Client: What surface of the target does the binder cover?

Consultant: The site in question, on a Megamonas restriction endonuclease, spans a strand near the start of the chain, the loop after it, and neighbouring strands and helices.

Client: The binder is a 92-residue minibinder. Here are the sequences.

Target: MKTYIECKYWNSNKTIGREEIQKLAGAAMMDGVKNAIFITTSTYNENAFETARALNKNGFNINLWTTKDLLAFINK

Starting binder: QKYIIDIGGFEVELSPEQYERFREAYRRVRSPFAPAFEKLADEVRENHKDGGYDTEELLDRKSARFEVDVNDPIAILAIAYLHDQFLKELLQ

A model of the two together, with the target as the first chain:
Amino acid sequence: MKTYIECKYWNSNKTIGREEIQKLAGAAMMDGVKNAIFITTSTYNENAFETARALNKNGFNINLWTTKDLLAFINK
Amino acid sequence: QKYIIDIGGFEVELSPEQYERFREAYRRVRSPFAPAFEKLADEVRENHKDGGYDTEELLDRKSARFEVDVNDPIAILAIAYLHDQFLKELLQ
């Protein structure tokens, strides 16, 4: 299954917000892709989580990962 | 016996078996994504003429798409590593 993966603000202290999630979802939608994973070494603000939840109620599968999530996934 | 993969200061310990999978995944993902990273590098060079430009703002543009099996954590690690290597080359 086709999944978009985007890595942003790698080794940065910038916070990921709503706009970045909307950009990812828009790009995925244009290619007919609904599954996406965003990965950052930084953090997400509440608006990013809210945006992902709203998109997921509308047929997307947006996953917001930090490095902690990646470590947990690798160590399974 | 262990192998350490460093991604921007985030260290991951891999077993020998995991490391071999990582090397194979990296070879598989590098070729199809290299053109997208090269295009981004060209944009940085074209727009970075006087040194006042915020390179992180330029790199904030979406330039690459990765198609992976989401049940393969090592392939995801290889993509994150490729992205980090690309950033290091552009920010030097």
């Amino acid at each position: 299954m086709k999944t978009y993966i985007e890595c942003k603000y790698w080794n940065s202290n910038k916070t990921i917000g709503r706009e970045e999630i909307q950009k990812l979802a828009g790009a995925a939608m244009m290619d007919g892709v609904k599954n996406a994973i965003f990965i950052t070494t930084s953090t997400y603000n509440e608006n990013a989580f809210e945006t992902a939840r709203a998109l997921n109620k509308n047929g997307f599968n947006i996953n917001l990962w930090t490095t902690k999530d990646l470590l947990a996934f690798i160590n399974k | 016996q262990k192998y350490i993969i460093d991604i921007g200061g985030f260290e991951v310990e891999l077993s020998p078996e995991q490391y071999e999978r990582f090397r194979e995944a990296y070879r598989r993902v590098r070729s199809p994504f290299a053109p997208a990273f090269e295009k981004l590098a060209d944009e940085v060079r074209e727009n970075h003429k006087d040194g006042g430009y915020d390179t992180e703002e330029l790199l904030d543009r979406k330039s690459a798409r990765f198609e992976v099996d989401v049940n393969d954590p090592i392939a995801i690690l290889a993509i994150a590593y490729l992205h980090d290597q690309f950033l290091k080359e552009l920010l030097q």

Consultant: Every structure and binding effect here is computed, not measured. The starting binder has no reliable pose.

Client: Are the binder swaps K62D and F66L an improvement or a regression?

Consultant: Neither; predicted binding is on par, so the starting design stays. Reversing a loop charge and shrinking a side chain in the third strand leaves the pose uncertain, with no contacts to interpret.

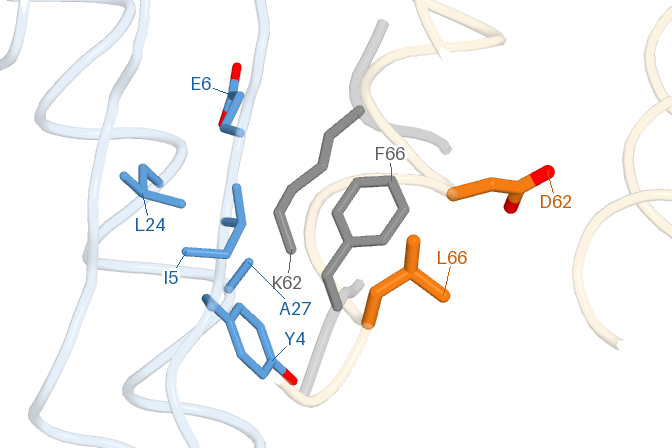
F66L and K62D near target Y4, I5 and E6, with old side chains gray, new ones orange and target residues blue. In every panel, a dashed line is a polar contact in that particular model; the text counts only contacts that most of the models share.

Client: How do D60R and P73V affect affinity?

Consultant: Predicted affinity decreases, and both are dropped. They sit in the second and third helices, but without a dependable pose the cause is unclear.

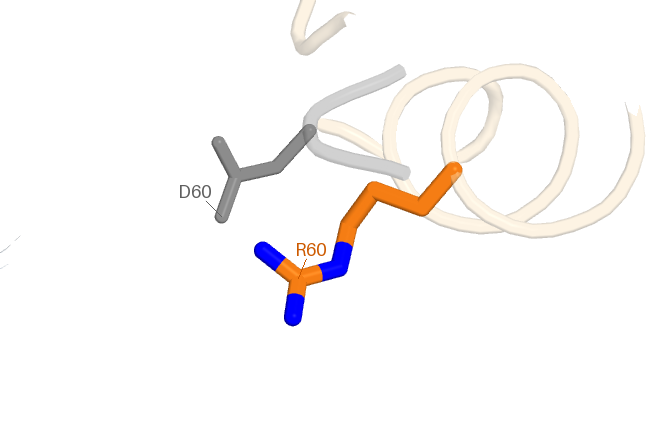
D60R, with the old binder overlaid on the new pose and no target residue close enough to draw.

Client: Is binding gained or reduced with F10L and R65I?

Consultant: Gained, in the prediction, and this becomes the best design so far. A credible pose appears: L10, in the binder's second strand, rests against target T67, K68 and L71, while I65, in the third, meets target K2, Y4 and D31. Isoleucine favors strands and removes a positive charge near target K2, which may help, though the swaps share the credit.

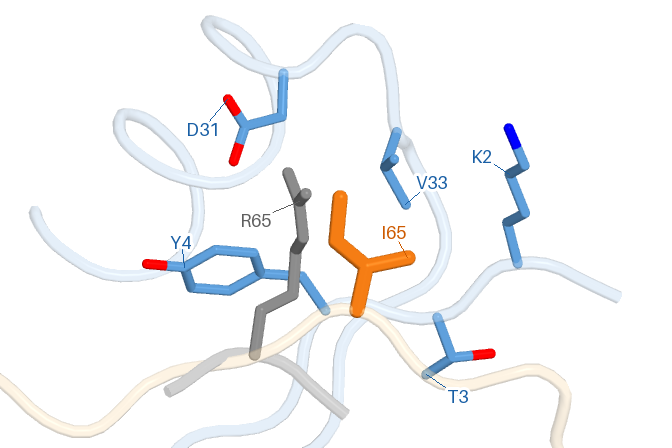
R65I near target K2, Y4 and D31, with the old binder overlaid on the new pose.

Client: Are A64V, V68I and H83Y beneficial?

Consultant: Yes, they are predicted to help, and all carry forward. The strand pairing slides: binder position 64 trades its backbone hydrogen bond to target I5 for one to C7, position 68 moves from M1 to T3, and binder F66 now pairs with I5. In the third helix, Y83 touches target C7, K8 and Y9, where histidine touched C7 and W10. The new alignment plausibly fits better.

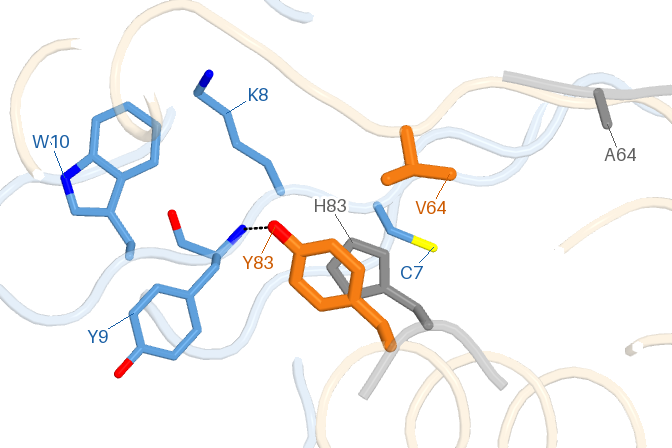
H83Y and A64V beside target C7, K8, Y9 and W10.

Client: Is binding lower or higher after V12F and E57D?

Consultant: Higher, as modelled, and both stay. In the binder's second strand, valine reached only target L71; phenylalanine spreads across T67, L70 and L71, probably burying more of that largely nonpolar helix face. Binder position 57 makes no lasting contact either way.

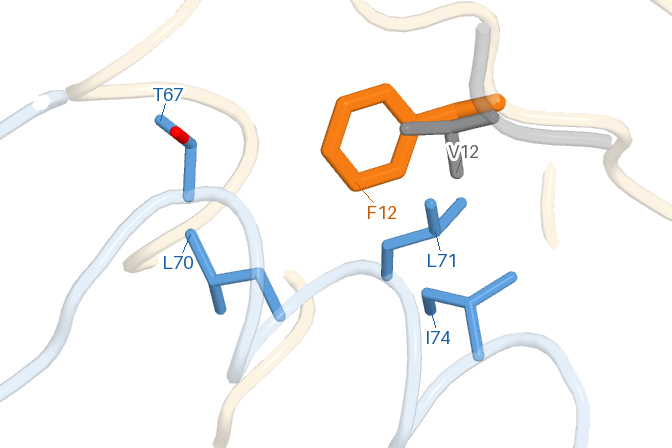
V12F beside target T67, L70, L71 and I74.

Client: Does a step with E56Q and I79V gain or lose affinity?

Consultant: It gains predicted affinity and is now the best design so far. In the binder's second helix, Q56 hydrogen bonds to the backbone of target W10, where glutamate had no stable partner; its amide can donate a bond that glutamate cannot. Binder D57 also gains a salt bridge with target K14. V79, in the third helix, keeps target I39 but releases I5.

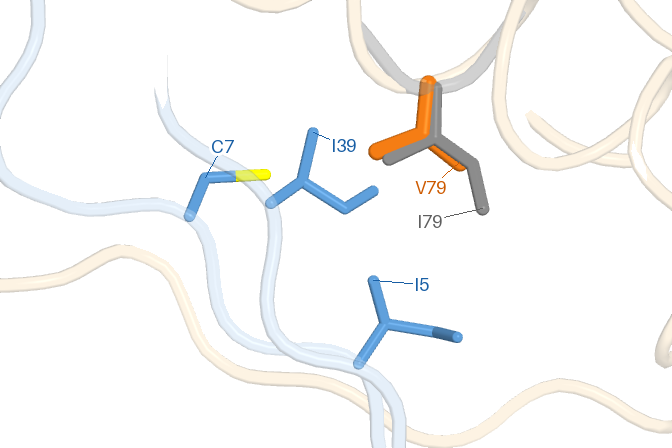
I79V beside target I5, C7 and I39.

Client: Would L10E with S15T be an improvement or a regression?

Consultant: A large predicted regression, so neither stays. Binder position 10 gives up target T67 and K68 for L71, putting a charge against a hydrophobic side chain, which is probably costly. Binder loop position 15 remains off the interface.

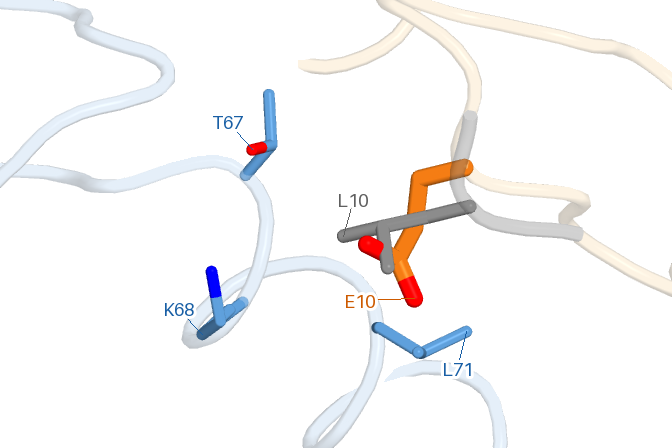
L10E beside target T67, K68 and L71.

Client: What do V44I and V70S do to affinity?

Consultant: Computed affinity decreases, and they are discarded. Binder V70, in the loop after the third strand, bonds through its backbone to target M1 and T3; serine only grazes them. Binder V64 also loses its bond to target C7, suggesting looser pairing. Position 44, in the binder's first helix, stays out of contact.

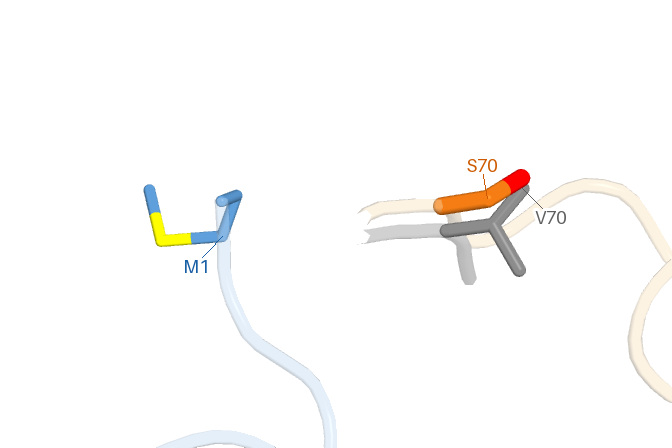
V70S beside target M1.

Client: Do K62Q and N71T leave binding gained or reduced?

Consultant: Reduced, by prediction, so both go. In the binder's loops, Q62 forms a backbone hydrogen bond to target K8, which lysine only brushed, while neighbouring R61 loses its own. Position 71 has no lasting contact either way. That exchange hardly explains the decline.

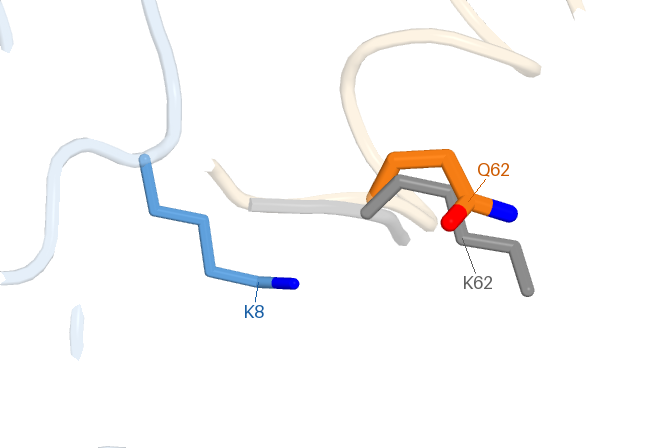
K62Q beside target K8.

Client: Can L10E with S63P be called beneficial?

Consultant: No, it is predicted to be strongly detrimental and is dropped. Binder S63, just before the third strand, hydrogen bonds to target E6 and touches K8. Proline cannot donate that bond and meets target Y4 as the pose shifts. Binder E10 scarcely reaches the helix that leucine packed against.

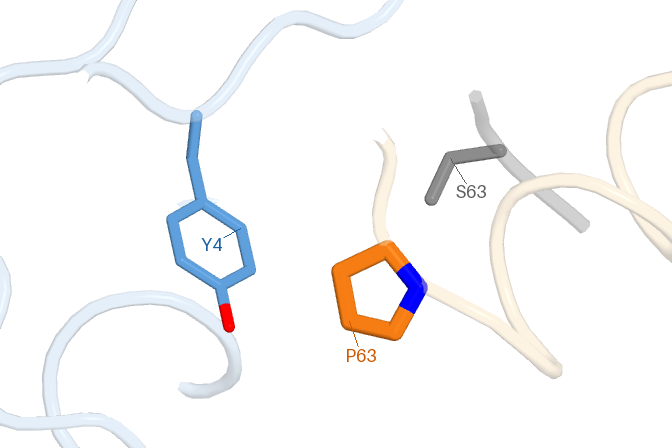
S63P near target Y4, with the old binder overlaid on the new pose.

Client: With S63P and N71T, is binding lower or higher?

Consultant: Much lower in the model; neither is kept. Binder P63 touches target E6 without the hydrogen bond, and binder R61 and V64 lose their backbone bonds to target K8 and C7. With binder T71 out of contact, proline distorting the strand's entrance seems the likelier cause.

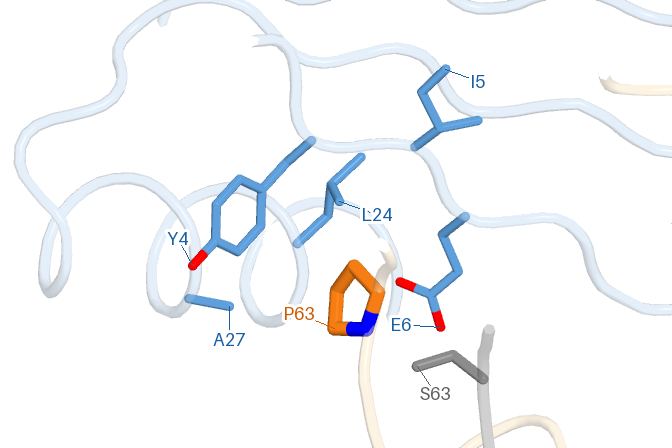
S63P near target Y4, I5 and E6, with the old binder overlaid on the new pose.

Client: Does the V64F, Y83L variant gain or lose affinity?

Consultant: It loses a great deal of predicted affinity and is set aside. Binder F64 keeps its backbone bond to target C7 and adds packing there; L83 touches target C7 and W10, as tyrosine did. Binder F66 and I76 lose packing on target I5 and I39 respectively, so the relocated bulk may disturb the fit.

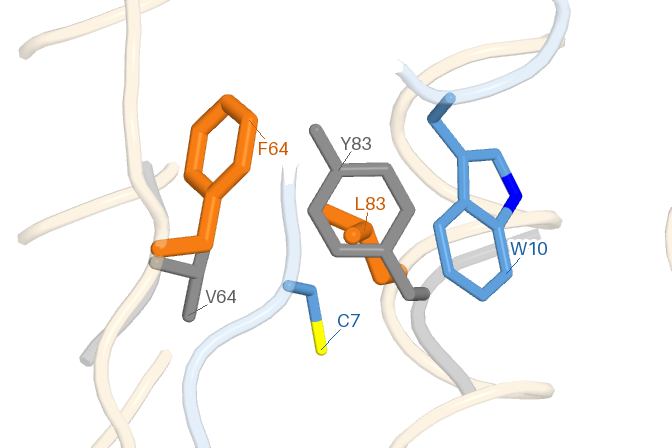
V64F and Y83L beside target C7 and W10.

Client: Are G8F, F12Y and A80I together an improvement or a regression?

Consultant: A major regression is predicted, so none stays. Binder loop position 8 goes from brushing target N11 to packing on Y9 and T41. Binder Y12 bonds to the backbone of target T67 but loses I74, and I80, in the third helix, leaves target W10 for I39. The pose shifts, perhaps from crowding, and binder Q56 and D57 lose their polar links.

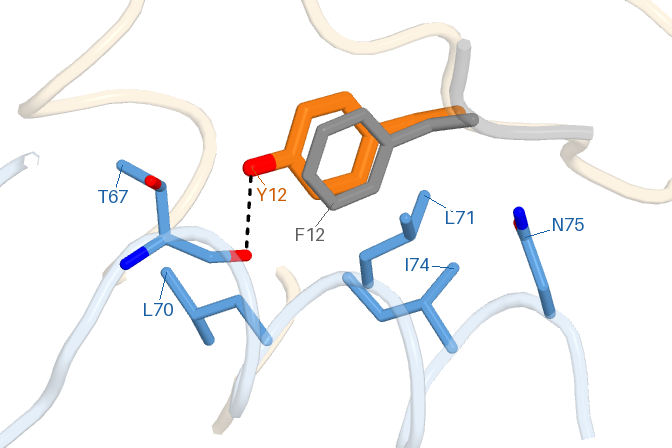
F12Y beside target T67, L70, L71 and I74.

Client: What is the effect of L10E with A80V on affinity?

Consultant: Expected affinity falls sharply, and both are dropped. Binder E10 forms a salt bridge with target K68, which apparently cannot replace leucine's packing. Binder V80 adds target I39 and L70 to alanine's W10 contact, without rescuing the pair.

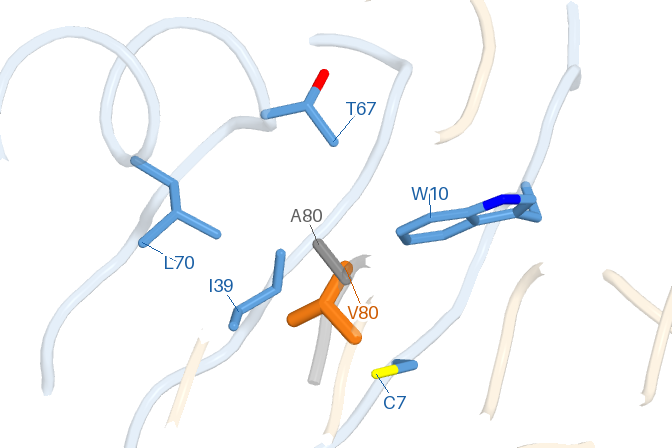
A80V beside target W10, I39 and L70.

Client: With F12N, V79M and L87F, is binding gained or reduced?

Consultant: Greatly reduced, as computed, and the variant is discarded. No reliable pose remains. Binder F12 covered target L70, L71 and I74, while V79 and L87, in the third helix, touched target I39 and W10. Small, polar asparagine seems ill suited to that leucine-rich patch, but any of the three could be responsible.

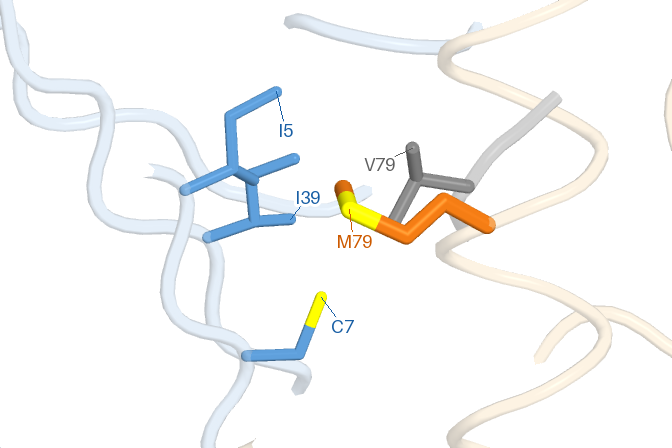
V79M near target I5, C7 and I39.

Client: Is a step with L10M, L14F and I76F beneficial?

Consultant: No, it is detrimental in the prediction and is not kept. In the binder's second strand, M10 adds target L71 to leucine's contacts, and F14 packs on target I74, which leucine only skimmed. F76, in the third helix, trades target I39 for I5. Binder D57 loses its salt bridge, so the extra bulk may displace other contacts.

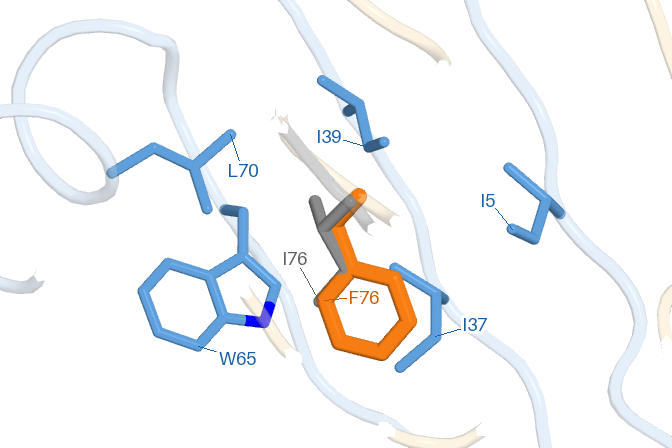
I76F beside target I5, I37, I39, W65 and L70.

Client: Is binding lower or higher following V70S and A80V?

Consultant: Predicted binding is lower, so neither carries forward. Binder V80 again reaches target I39 and L70, but S70 again loses the backbone bonds to target M1 and T3, and binder V64 parts from target C7. That repetition suggests valine helps secure the paired strand.

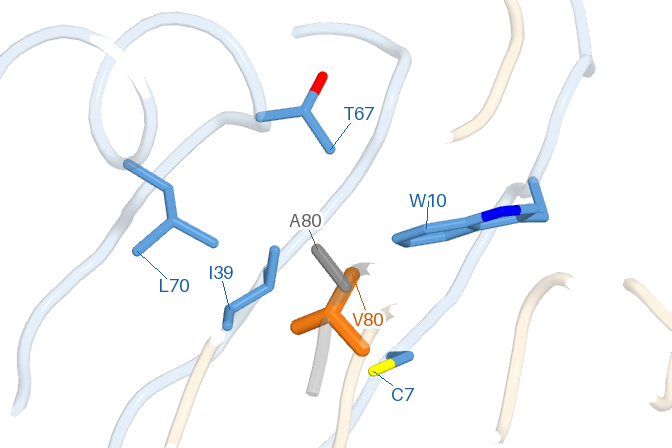
A80V next to target W10, I39 and L70.

Client: Does L10E with L58A gain or lose affinity?

Consultant: It loses predicted affinity heavily and is dropped. Binder E10 again exchanges packing on target T67 and K68 for a salt bridge to K68. Position 58, in the binder's second helix, makes no steady contact. Every variant carrying L10E fares much worse, which implicates glutamate, although it never appears alone.

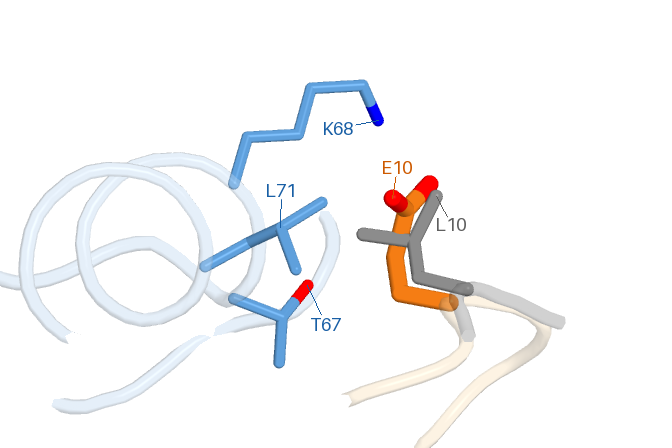
L10E next to target T67, K68 and L71.

Client: Which design is best overall?

Consultant: The one combining F10L, V12F, E56Q, E57D, A64V, R65I, V68I, I79V and H83Y. It has a confident modelled interface and is predicted to bind far better than the start.

Final binder: QKYIIDIGGLEFELSPEQYERFREAYRRVRSPFAPAFEKLADEVRENHKDGGYDTQDLLDRKSVIFEIDVNDPIAILAVAYLYDQFLKELLQ

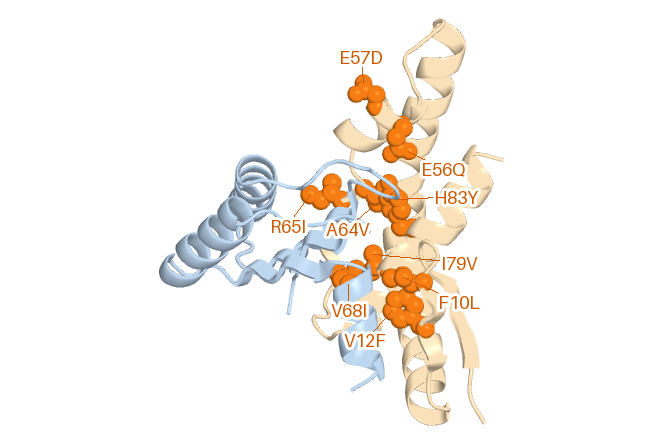
The final complex, with the target pale blue, the binder pale orange and side chains changed from the start as orange spheres.

Client: What does this target want from a binder?

Consultant: The predictions favor backbone pairing with target M1, T3, I5 and C7, through binder V70, I68, F66 and V64. They favor hydrophobic binder L10 and F12 against the target helix from T67 to I74, compact I76 and V79 at target I39, and A80, Y83 and L87 around target W10. At the polar edge, binder Q56, D57 and S63 supply partners for the target's W10 backbone, K14 and E6.

They disfavor variants with glutamate at binder position 10, proline at 63 or serine at 70, and those enlarging 64, 76 or 80. Since swaps always come in groups, these individual preferences remain inferences.